# Mutations in an antibody Fv directed at sporulation protein Cse60

The target was sporulation protein Cse60 from Enterococcaceae, or possibly one domain of it.

Target sequence: MKVKMIEGTNSLDTFQLQRGVRRLDTRVNEFLENNPDIEIVTIKQSSASSGDKDDLGSITTVSIFYNEKRASNDNSMV

Starting antibody Fv: VH: EVQLVESGGGLVQPGGSLRLSCAASGFTLSNLVIHWVRQAPGKGLEWVAYINTGDGSTSYADSVKGRFTISADTSKNTAYLQMNSLRAEDTAVYYCARALYFFMLSEAQLNSGAFHYWGQGTLVTVSS VL: DIQMTQSPSSLSASVGDRVTITCRASQSISSSLAWYQQKPGKAPKLLIYSASSLRSGVPSRFSGSRSGTDFTLTISSLQPEDFATYYCQQGSSPPFTFGQGTKVEIK

A model of the two together, with the target as the first chain:
């Protein structure tokens, strides 16, 4: 069993979006799209405060627990 | 490459039966969701049924309940739609589709309600 | 059953135009809405899922948005290959209903 951890936020302002910062949900779902045959065991989502005591932010982590896909009658034995 | 290939369509009289097949290649038909969607000539898309090959759960549109049965045979990597008591309004191109899981961050849950891969479709004509 | 009311049923536009198609759900579906493109004789192609998530390989001129139960597909600058029929579809609960479709035609 493997875990993919993706950390970020969807709470991007216009400035961040224009600079190409990407939303957390976009990055999570790109992983899922690019790995269509993994067997998802569970997904955990947690948020924590970040930064120092004078400038607290919020960071969300999505942890995808999965098993690797099995070969589908292809030649990839190595 | 992920492929879905439908077969089994054709001309059938009202009250007749057909079994459609959805052969999958490039992936194993296990622990995922397969849908059937149909489109009558010149009309829009209509969802028909799904099967979750992980737990065997199924669901059907009201228009086909009691007449259609969706199933999957993982040993043949194929899903099926058994269609009984066919009516003229069942005339359509029938597509099978594979949903990928995606994560809805605001709901903190997986969803499989979007259809990422589609077959080419198979035509079913119900006519006297 | 959740009804999906899509509008307009057809529109004419020129290459380079901004095109907007709307879809309204009869009850809450959260963000579980997909947009598809279909060309004659072909299977539908998924463009957008989860209301605003662009499928990999779909051009960035396509975007989706949500306001409550109102959903919008926008093509920022229409291209010749975008003339097609577009469908919305709710993925919240079965039956997974589609809108009636919007045919986008060249002016």

The site combined a helical stretch of the target, from Leu24 to Glu33, with strand residues including Ile40, Ile43, Gln45 and Val62. Loops contributed Asn10, Pro36, Asp37 and Lys69. Residues are numbered sequentially along each chain.

Binding was never measured, and all structures and outcomes were computed predictions. Each design added mutations to the parent sequence, meaning the best one found up to that point.

## Heavy-chain Phe103 to Val and Ala108 to Val, light-chain Leu54 to Lys

Phe103, in CDR-H3, lay against target Val28, Ile43, Gln45 and Val62, and its backbone hydrogen-bonded to Asn29. Nearby Ala108 grazed target Gln45, while Leu54 of CDR-L2 grazed Glu33. Compared with the parent sequence, the mutations were predicted to reduce affinity greatly and were dropped. No reliable binding geometry emerged, perhaps because valine filled too little of the ring's space.

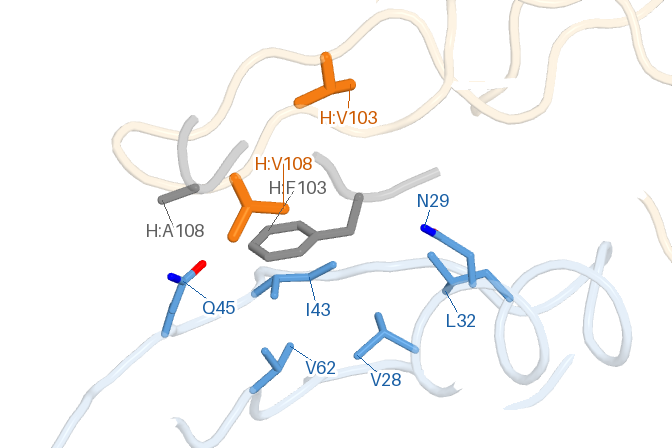
Heavy-chain Phe103 to Val and Ala108 to Val overlaid on the parent pose, with old side chains gray, new ones orange, and target residues including Val28, Ile43 and Gln45 blue. In every panel, a dashed line is a polar contact in that particular model; a bond that most other predictions lack is treated as absent in the text.

## Heavy-chain Gly26 to Gln and Leu105 to Ser

Gly26 of CDR-H1 just reached target Asp37. Leu105 of CDR-H3 rested on target Asn10, Leu24 and Gln45, with a backbone hydrogen bond to Gln45. The changes sharply decreased the binder's predicted affinity and were discarded. The complex was uncertain, but small, polar serine plausibly gave up leucine's nonpolar packing.

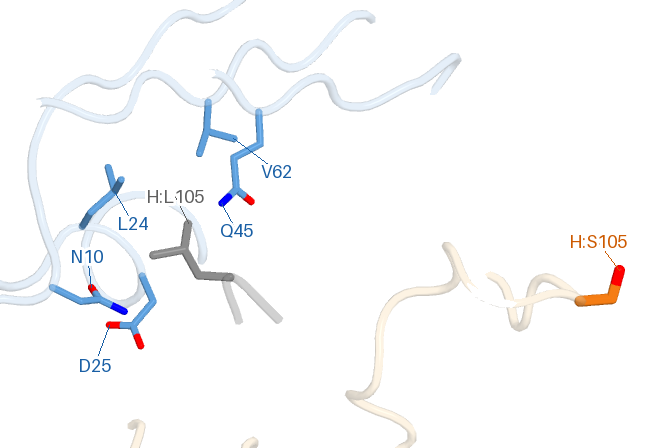
Heavy-chain Leu105 to Ser on the parent pose, near target Asn10, Leu24 and Gln45.

## Heavy-chain Phe103 to Leu and Leu110 to Lys, light-chain Arg55 to Asn

Leu110 of CDR-H3 covered target Ile40 and Ile43, adjoining the Phe103 patch, and Arg55 of CDR-L2 brushed target Glu33. The variant was expected to bind far less tightly than the parent sequence, which stayed. It could not be placed reliably, and a lysine charge against isoleucines was one likely liability.

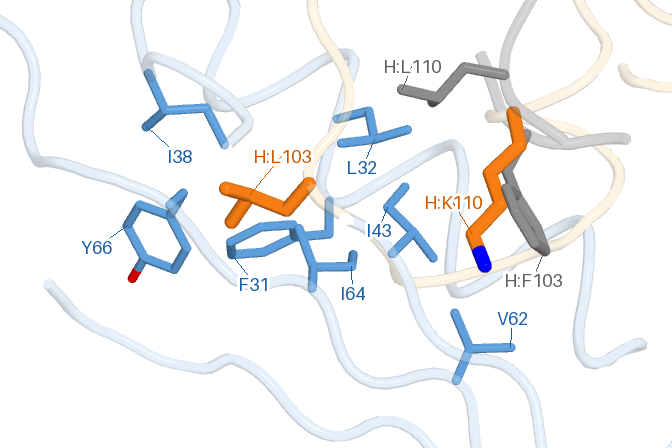
Heavy-chain Phe103 to Leu and Leu110 to Lys on the parent pose, with target Leu32, Ile43 and Val62.

## Heavy-chain Phe103 to Tyr and Leu110 to Ile, light-chain Gly91 to Asp

Phe103 and Leu110 both met target Ile43, whereas Gly91 of CDR-L3 made no lasting contact. Per the model, the combination probably lowered affinity greatly, and it was rejected. Without a dependable structure, the effects of the added hydroxyl, altered branching and new charge remained unclear.

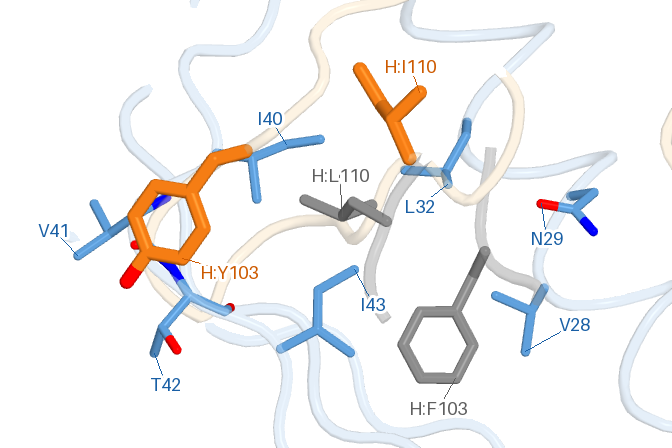
Heavy-chain Phe103 to Tyr and Leu110 to Ile on the parent pose, with target Val28, Ile40 and Ile43.

## Light-chain Tyr49 to Leu and Arg55 to Tyr

Framework residue Tyr49 leaned on Asn29 and Glu33 of the target helix, where Arg55 made only glancing contact. Relative to the parent sequence, the pair was predicted to reduce affinity severely and was not kept. No clear arrangement resulted. Leucine may have been a poor substitute for a flat ring lying along polar side chains.

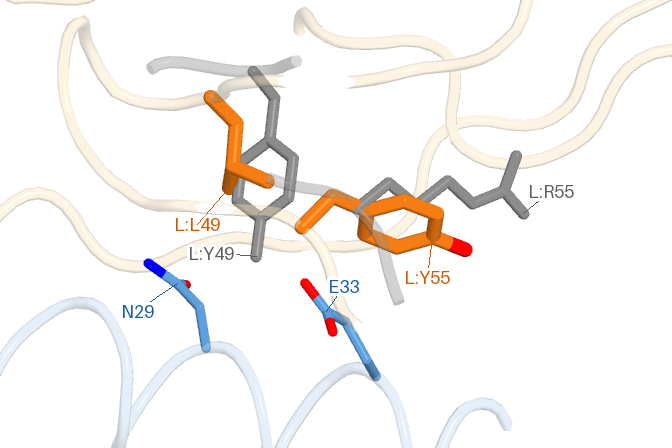
Light-chain Tyr49 to Leu and Arg55 to Tyr beside target Asn29 and Glu33.

## Heavy-chain Leu110 to Val, light-chain Leu54 to His

Leu110 sat on target Ile40 and Ile43, and Leu54 skimmed target Glu33. These changes greatly decreased the binder's computed affinity, so the parent sequence stood. The binding mode was unresolved, although the shorter valine may have failed to reach the isoleucines.

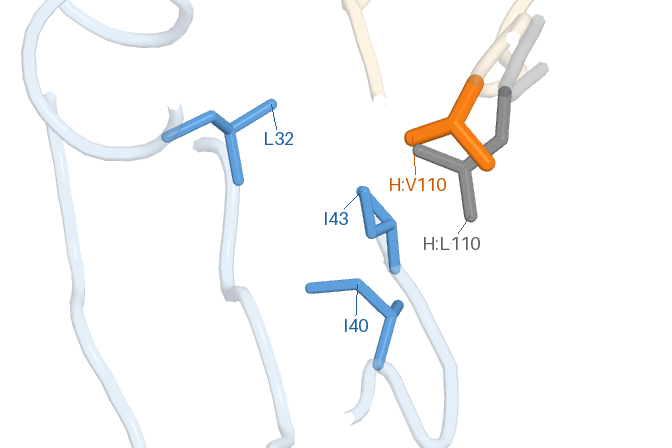
Heavy-chain Leu110 to Val with target Leu32, Ile40 and Ile43.

## Heavy-chain Phe103 to Tyr, light-chain Ser31 to Asn

Phe103 bridged the target's helix and strands, while Ser31 of CDR-L1 had no persistent contact. The variant was expected to bind much less tightly than the parent sequence and was set aside. No trustworthy complex formed. A hydroxyl can be costly to bury, but the light-chain mutation could also have been responsible.

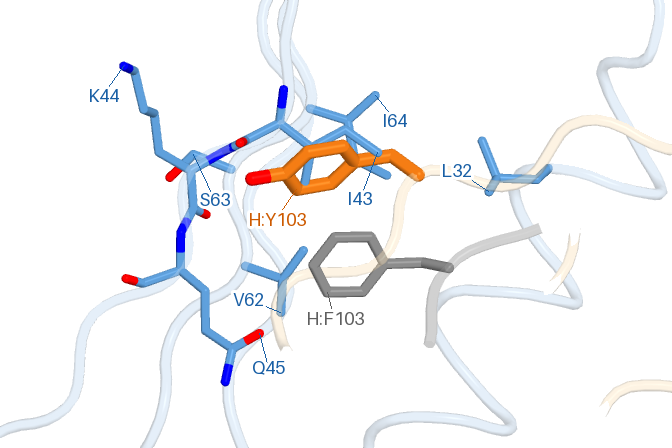
Heavy-chain Phe103 to Tyr on the parent pose, near target Ile43, Gln45 and Val62.

## Heavy-chain Ala108 to Gly and Phe115 to Met, light-chain Ser92 to Tyr

Ala108 lightly touched target Gln45, and neither Phe115 of CDR-H3 nor Ser92 of CDR-L3 consistently reached the target. According to the model, the mutations probably lowered affinity steeply, and they were dropped. The antibody's placement became uncertain, which these sparse contacts did not explain.

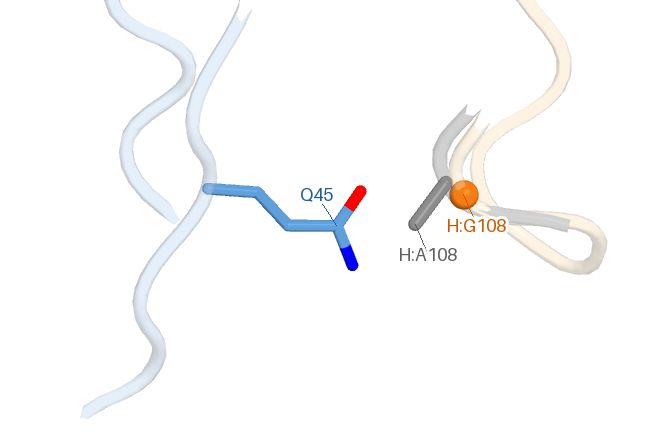
Heavy-chain Ala108 to Gly beside target Gln45.

## Heavy-chain Arg98 to Asn and Leu110 to Gly

Arg98, at the base of CDR-H3, formed a salt bridge with target Asp37 and a hydrogen bond to the Pro36 backbone. Leu110 covered target Ile40 and Ile43. The mutations were predicted to reduce affinity far below that of the parent sequence and were discarded. No firm geometry remained, and losing either the charge pair or the nonpolar cover could have been the cause.

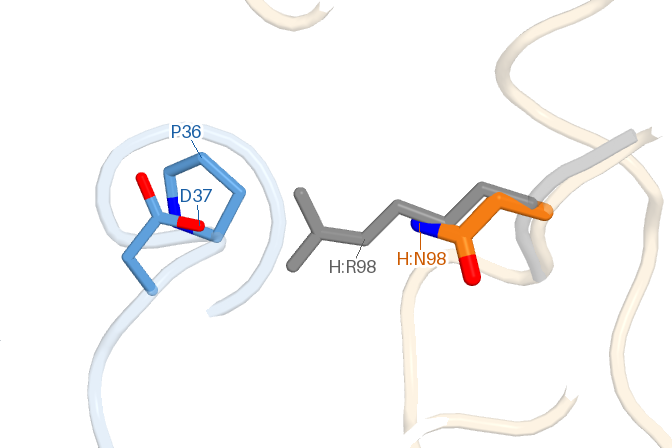
Heavy-chain Arg98 to Asn on the parent pose, beside target Pro36 and Asp37.

## Heavy-chain Phe103 to Asp, light-chain Tyr49 to Ser

Both original rings met the target helix, Phe103 at Val28 and Tyr49 at Asn29 and Glu33. Replacing them strongly decreased the binder's modelled affinity, and the design was rejected. Its structure was doubtful, but a carboxylate seemed ill suited to a patch rich in valine and isoleucine.

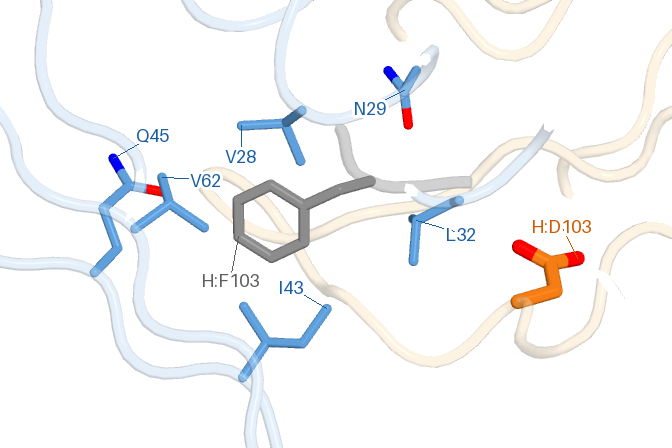
Heavy-chain Phe103 to Asp on the parent pose, with target Val28, Ile43 and Val62.

## Heavy-chain Gly26 to Asn, Phe103 to Tyr and Ala108 to Leu

Gly26 and Ala108 grazed target Asp37 and Gln45, respectively, while Phe103 occupied its largely nonpolar patch. The variant was expected to bind far more weakly than the parent sequence, which was retained. It lacked a reliable structure, leaving crowding by the larger residue at 108 as just one possibility.

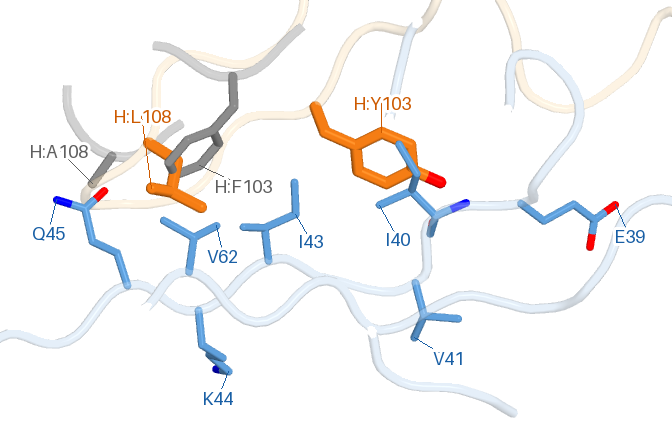
Heavy-chain Phe103 to Tyr and Ala108 to Leu on the parent pose, with target Ile43, Gln45 and Val62.

## Heavy-chain Phe102 to Tyr, light-chain Phe96 to Tyr

Phe102 of CDR-H3 brushed target Asn29 and Leu32, and Phe96 of CDR-L3 had no regular target contact. Per the model, the pair probably boosted affinity, and this design became the parent sequence. Both tyrosines behaved much like their predecessors, so the contacts neither explained the gain nor showed which mutation mattered.

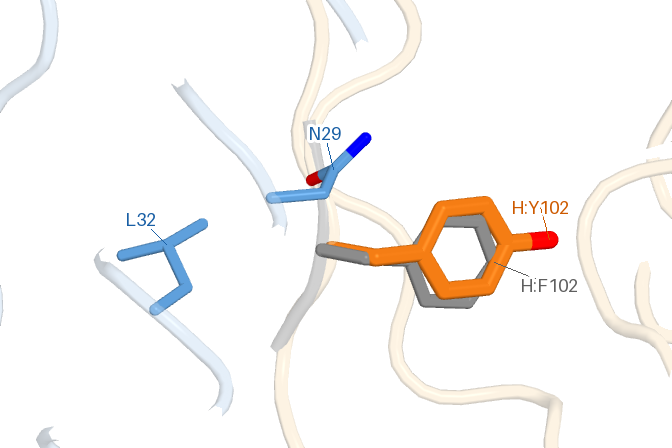
Heavy-chain Phe102 to Tyr beside target Asn29 and Leu32.

## Heavy-chain Phe103 to Tyr, Ala108 to Gly and Phe115 to Met

Phe103 still lay on target Val28, Ile43, Gln45 and Val62. Ala108 skimmed Gln45, and Phe115 made no sustained contact. Compared with the new parent sequence, the mutations were predicted to enhance affinity, and all were carried forward.

Tyr103 preserved the packing and the backbone bond to target Asn29, and added a hydrogen bond to Gln45. That bond plausibly helped, although its effect was not isolated. Each of these mutations had appeared in unsuccessful designs, suggesting that the accompanying sequence mattered.

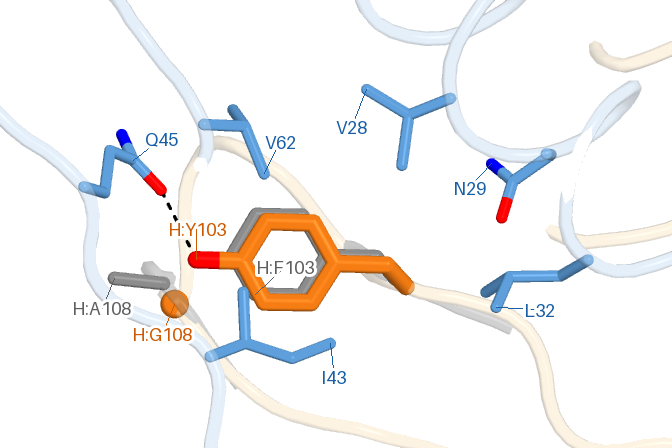
Heavy-chain Phe103 to Tyr and Ala108 to Gly with target Val28, Asn29, Ile43 and Gln45.

## Heavy-chain Thr28 to Tyr and Leu110 to Phe

Thr28 of CDR-H1 made a backbone hydrogen bond to target Lys69, and Leu110 remained against target Ile40 and Ile43. The changes greatly decreased the binder's predicted affinity and were dropped. No dependable complex resulted. Every replacement of Leu110 had fared badly, hinting at a need for leucine's shape, though none was tested alone.

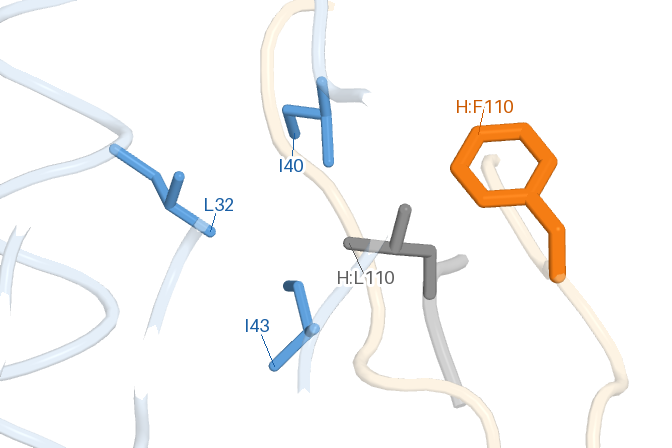
Heavy-chain Leu110 to Phe on the parent pose, with target Leu32, Ile40 and Ile43.

## Heavy-chain Phe27 to Gly, Tyr102 to Ile and Tyr103 to Trp

Phe27 of CDR-H1 grazed target Asp37, Tyr102 brushed the target helix, and Tyr103 filled the patch beside target Gln45. The variant was expected to bind much less tightly than the parent sequence and was rejected. Its placement was uncertain. Tryptophan may have been too bulky, or the other mutations may have unsettled the loops.

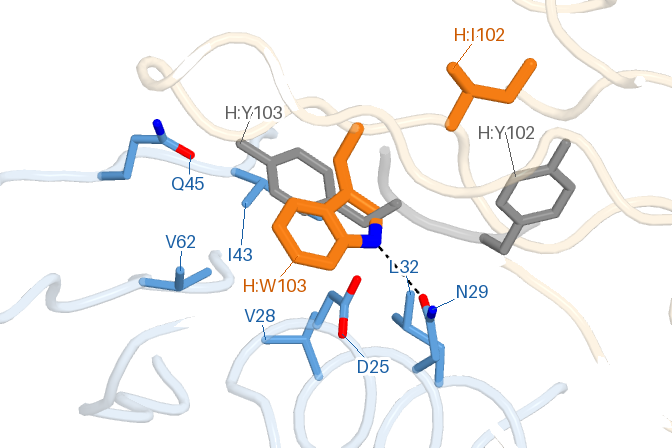
Heavy-chain Tyr103 to Trp and Tyr102 to Ile with target Val28, Asn29, Leu32 and Gln45.

## Heavy-chain Tyr102 to Phe and Tyr103 to Phe

Tyr102 lightly met target Asn29 and Leu32, while Tyr103 hydrogen-bonded to target Gln45. In the model, removing both hydroxyls probably lowered affinity sharply, so the tyrosines stayed. The phenylalanines kept the packing, but the bond from position 103 to Gln45 vanished, as did the one from the heavy-chain Leu105 backbone. Hydrogen bonding around Gln45 therefore seemed important, although position 102 may have contributed.

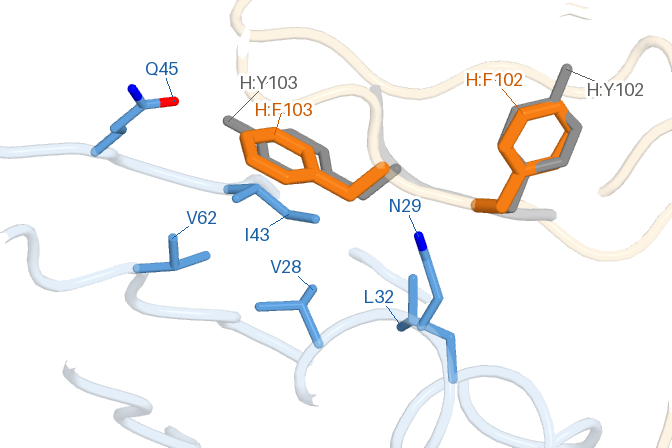
Heavy-chain Tyr102 to Phe and Tyr103 to Phe with target Asn29, Leu32, Ile43 and Gln45.

## Heavy-chain Leu32 to Ile and Gly113 to Ser

Neither Leu32 of CDR-H1 nor Gly113 of CDR-H3 had a stable target contact. The pair was predicted to enhance affinity over the parent sequence and was adopted. Ile32 just reached target Lys69, while Ser113 gained no lasting contact. So small a difference did not explain the result, and an effect on loop shape remained conjecture.

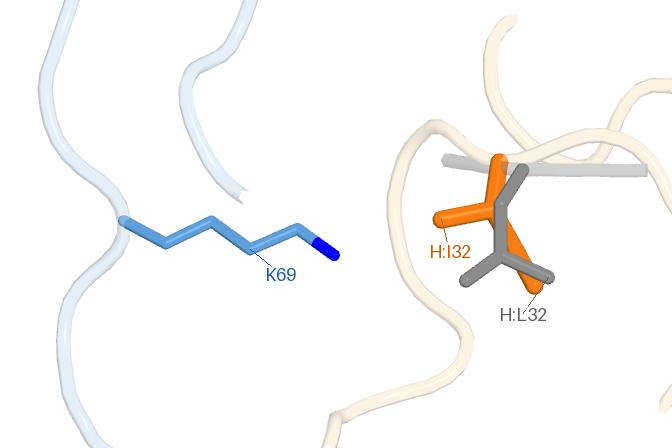
Heavy-chain Leu32 to Ile beside target Lys69.

## Heavy-chain Arg98 to Asn and Leu105 to Arg

Arg98 held target Pro36 and Asp37, and Leu105 nestled against target Asn10, Leu24 and Gln45. The changes greatly decreased the binder's computed affinity and were discarded.

Asn98 lost hold of the target. Arg105 kept the backbone bond to Gln45 and hydrogen-bonded to target Thr60, but gave up the packing. Heavy-chain Ser30 and Asn31 gained hydrogen bonds to target Glu39 and the Ile40 backbone, respectively. These additions apparently could not repay the lost salt bridge and nonpolar contact.

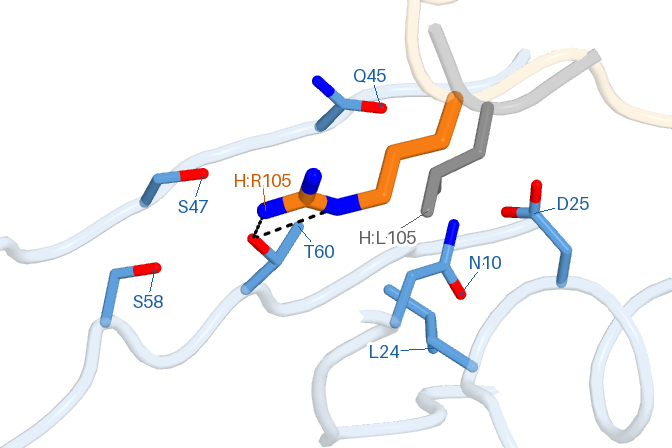
Heavy-chain Leu105 to Arg with target Asn10, Leu24, Gln45 and Thr60.

## The resulting antibody

Best design overall: VH: EVQLVESGGGLVQPGGSLRLSCAASGFTLSNIVIHWVRQAPGKGLEWVAYINTGDGSTSYADSVKGRFTISADTSKNTAYLQMNSLRAEDTAVYYCARALYYYMLSEGQLNSSAMHYWGQGTLVTVSS VL: DIQMTQSPSSLSASVGDRVTITCRASQSISSSLAWYQQKPGKAPKLLIYSASSLRSGVPSRFSGSRSGTDFTLTISSLQPEDFATYYCQQGSSPPYTFGQGTKVEIK

This design carried heavy-chain Leu32 to Ile, Phe102 to Tyr, Phe103 to Tyr, Ala108 to Gly, Gly113 to Ser and Phe115 to Met, together with light-chain Phe96 to Tyr. It was predicted to bind far better than the starting antibody, through a confidently modelled interface.

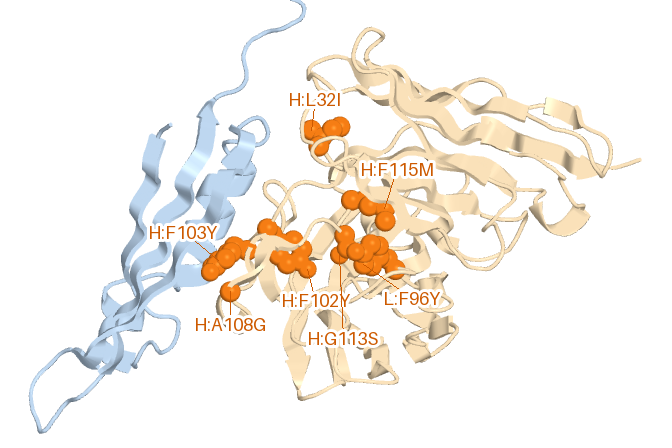
The whole final complex, with the target pale blue, the binder pale orange and side chains that differ from the start as orange spheres.

## What Cse60 favored in a binder

The predictions favored an interface carried by heavy-chain CDR-H3. Tyrosine at 103 covered target Val28, Ile43 and Val62 while hydrogen-bonding to Gln45, although it succeeded only alongside other mutations, including tyrosine at 102. Leucine suited position 105, against target Leu24, and position 110, against Ile40 and Ile43. Arginine at 98 supplied a positive partner for target Asp37.

Around this core, heavy-chain Leu100 and Tyr101 rested on target Pro36 and Ile40, and CDR-H1 engaged target Glu39 and Lys69. Light-chain Tyr49 and Ser56 met the target helix at Asn29 and Glu33.

The predictions disfavored designs with nonaromatic residues or tryptophan at heavy-chain 103, polar or charged residues at 105, any tested substitute at 110, or asparagine at 98, as well as those lacking the light-chain Tyr49 ring. Because mutations always came in groups, these preferences were inferred. The favored designs all kept the nonpolar core and salt bridge intact while making modest changes in and around them.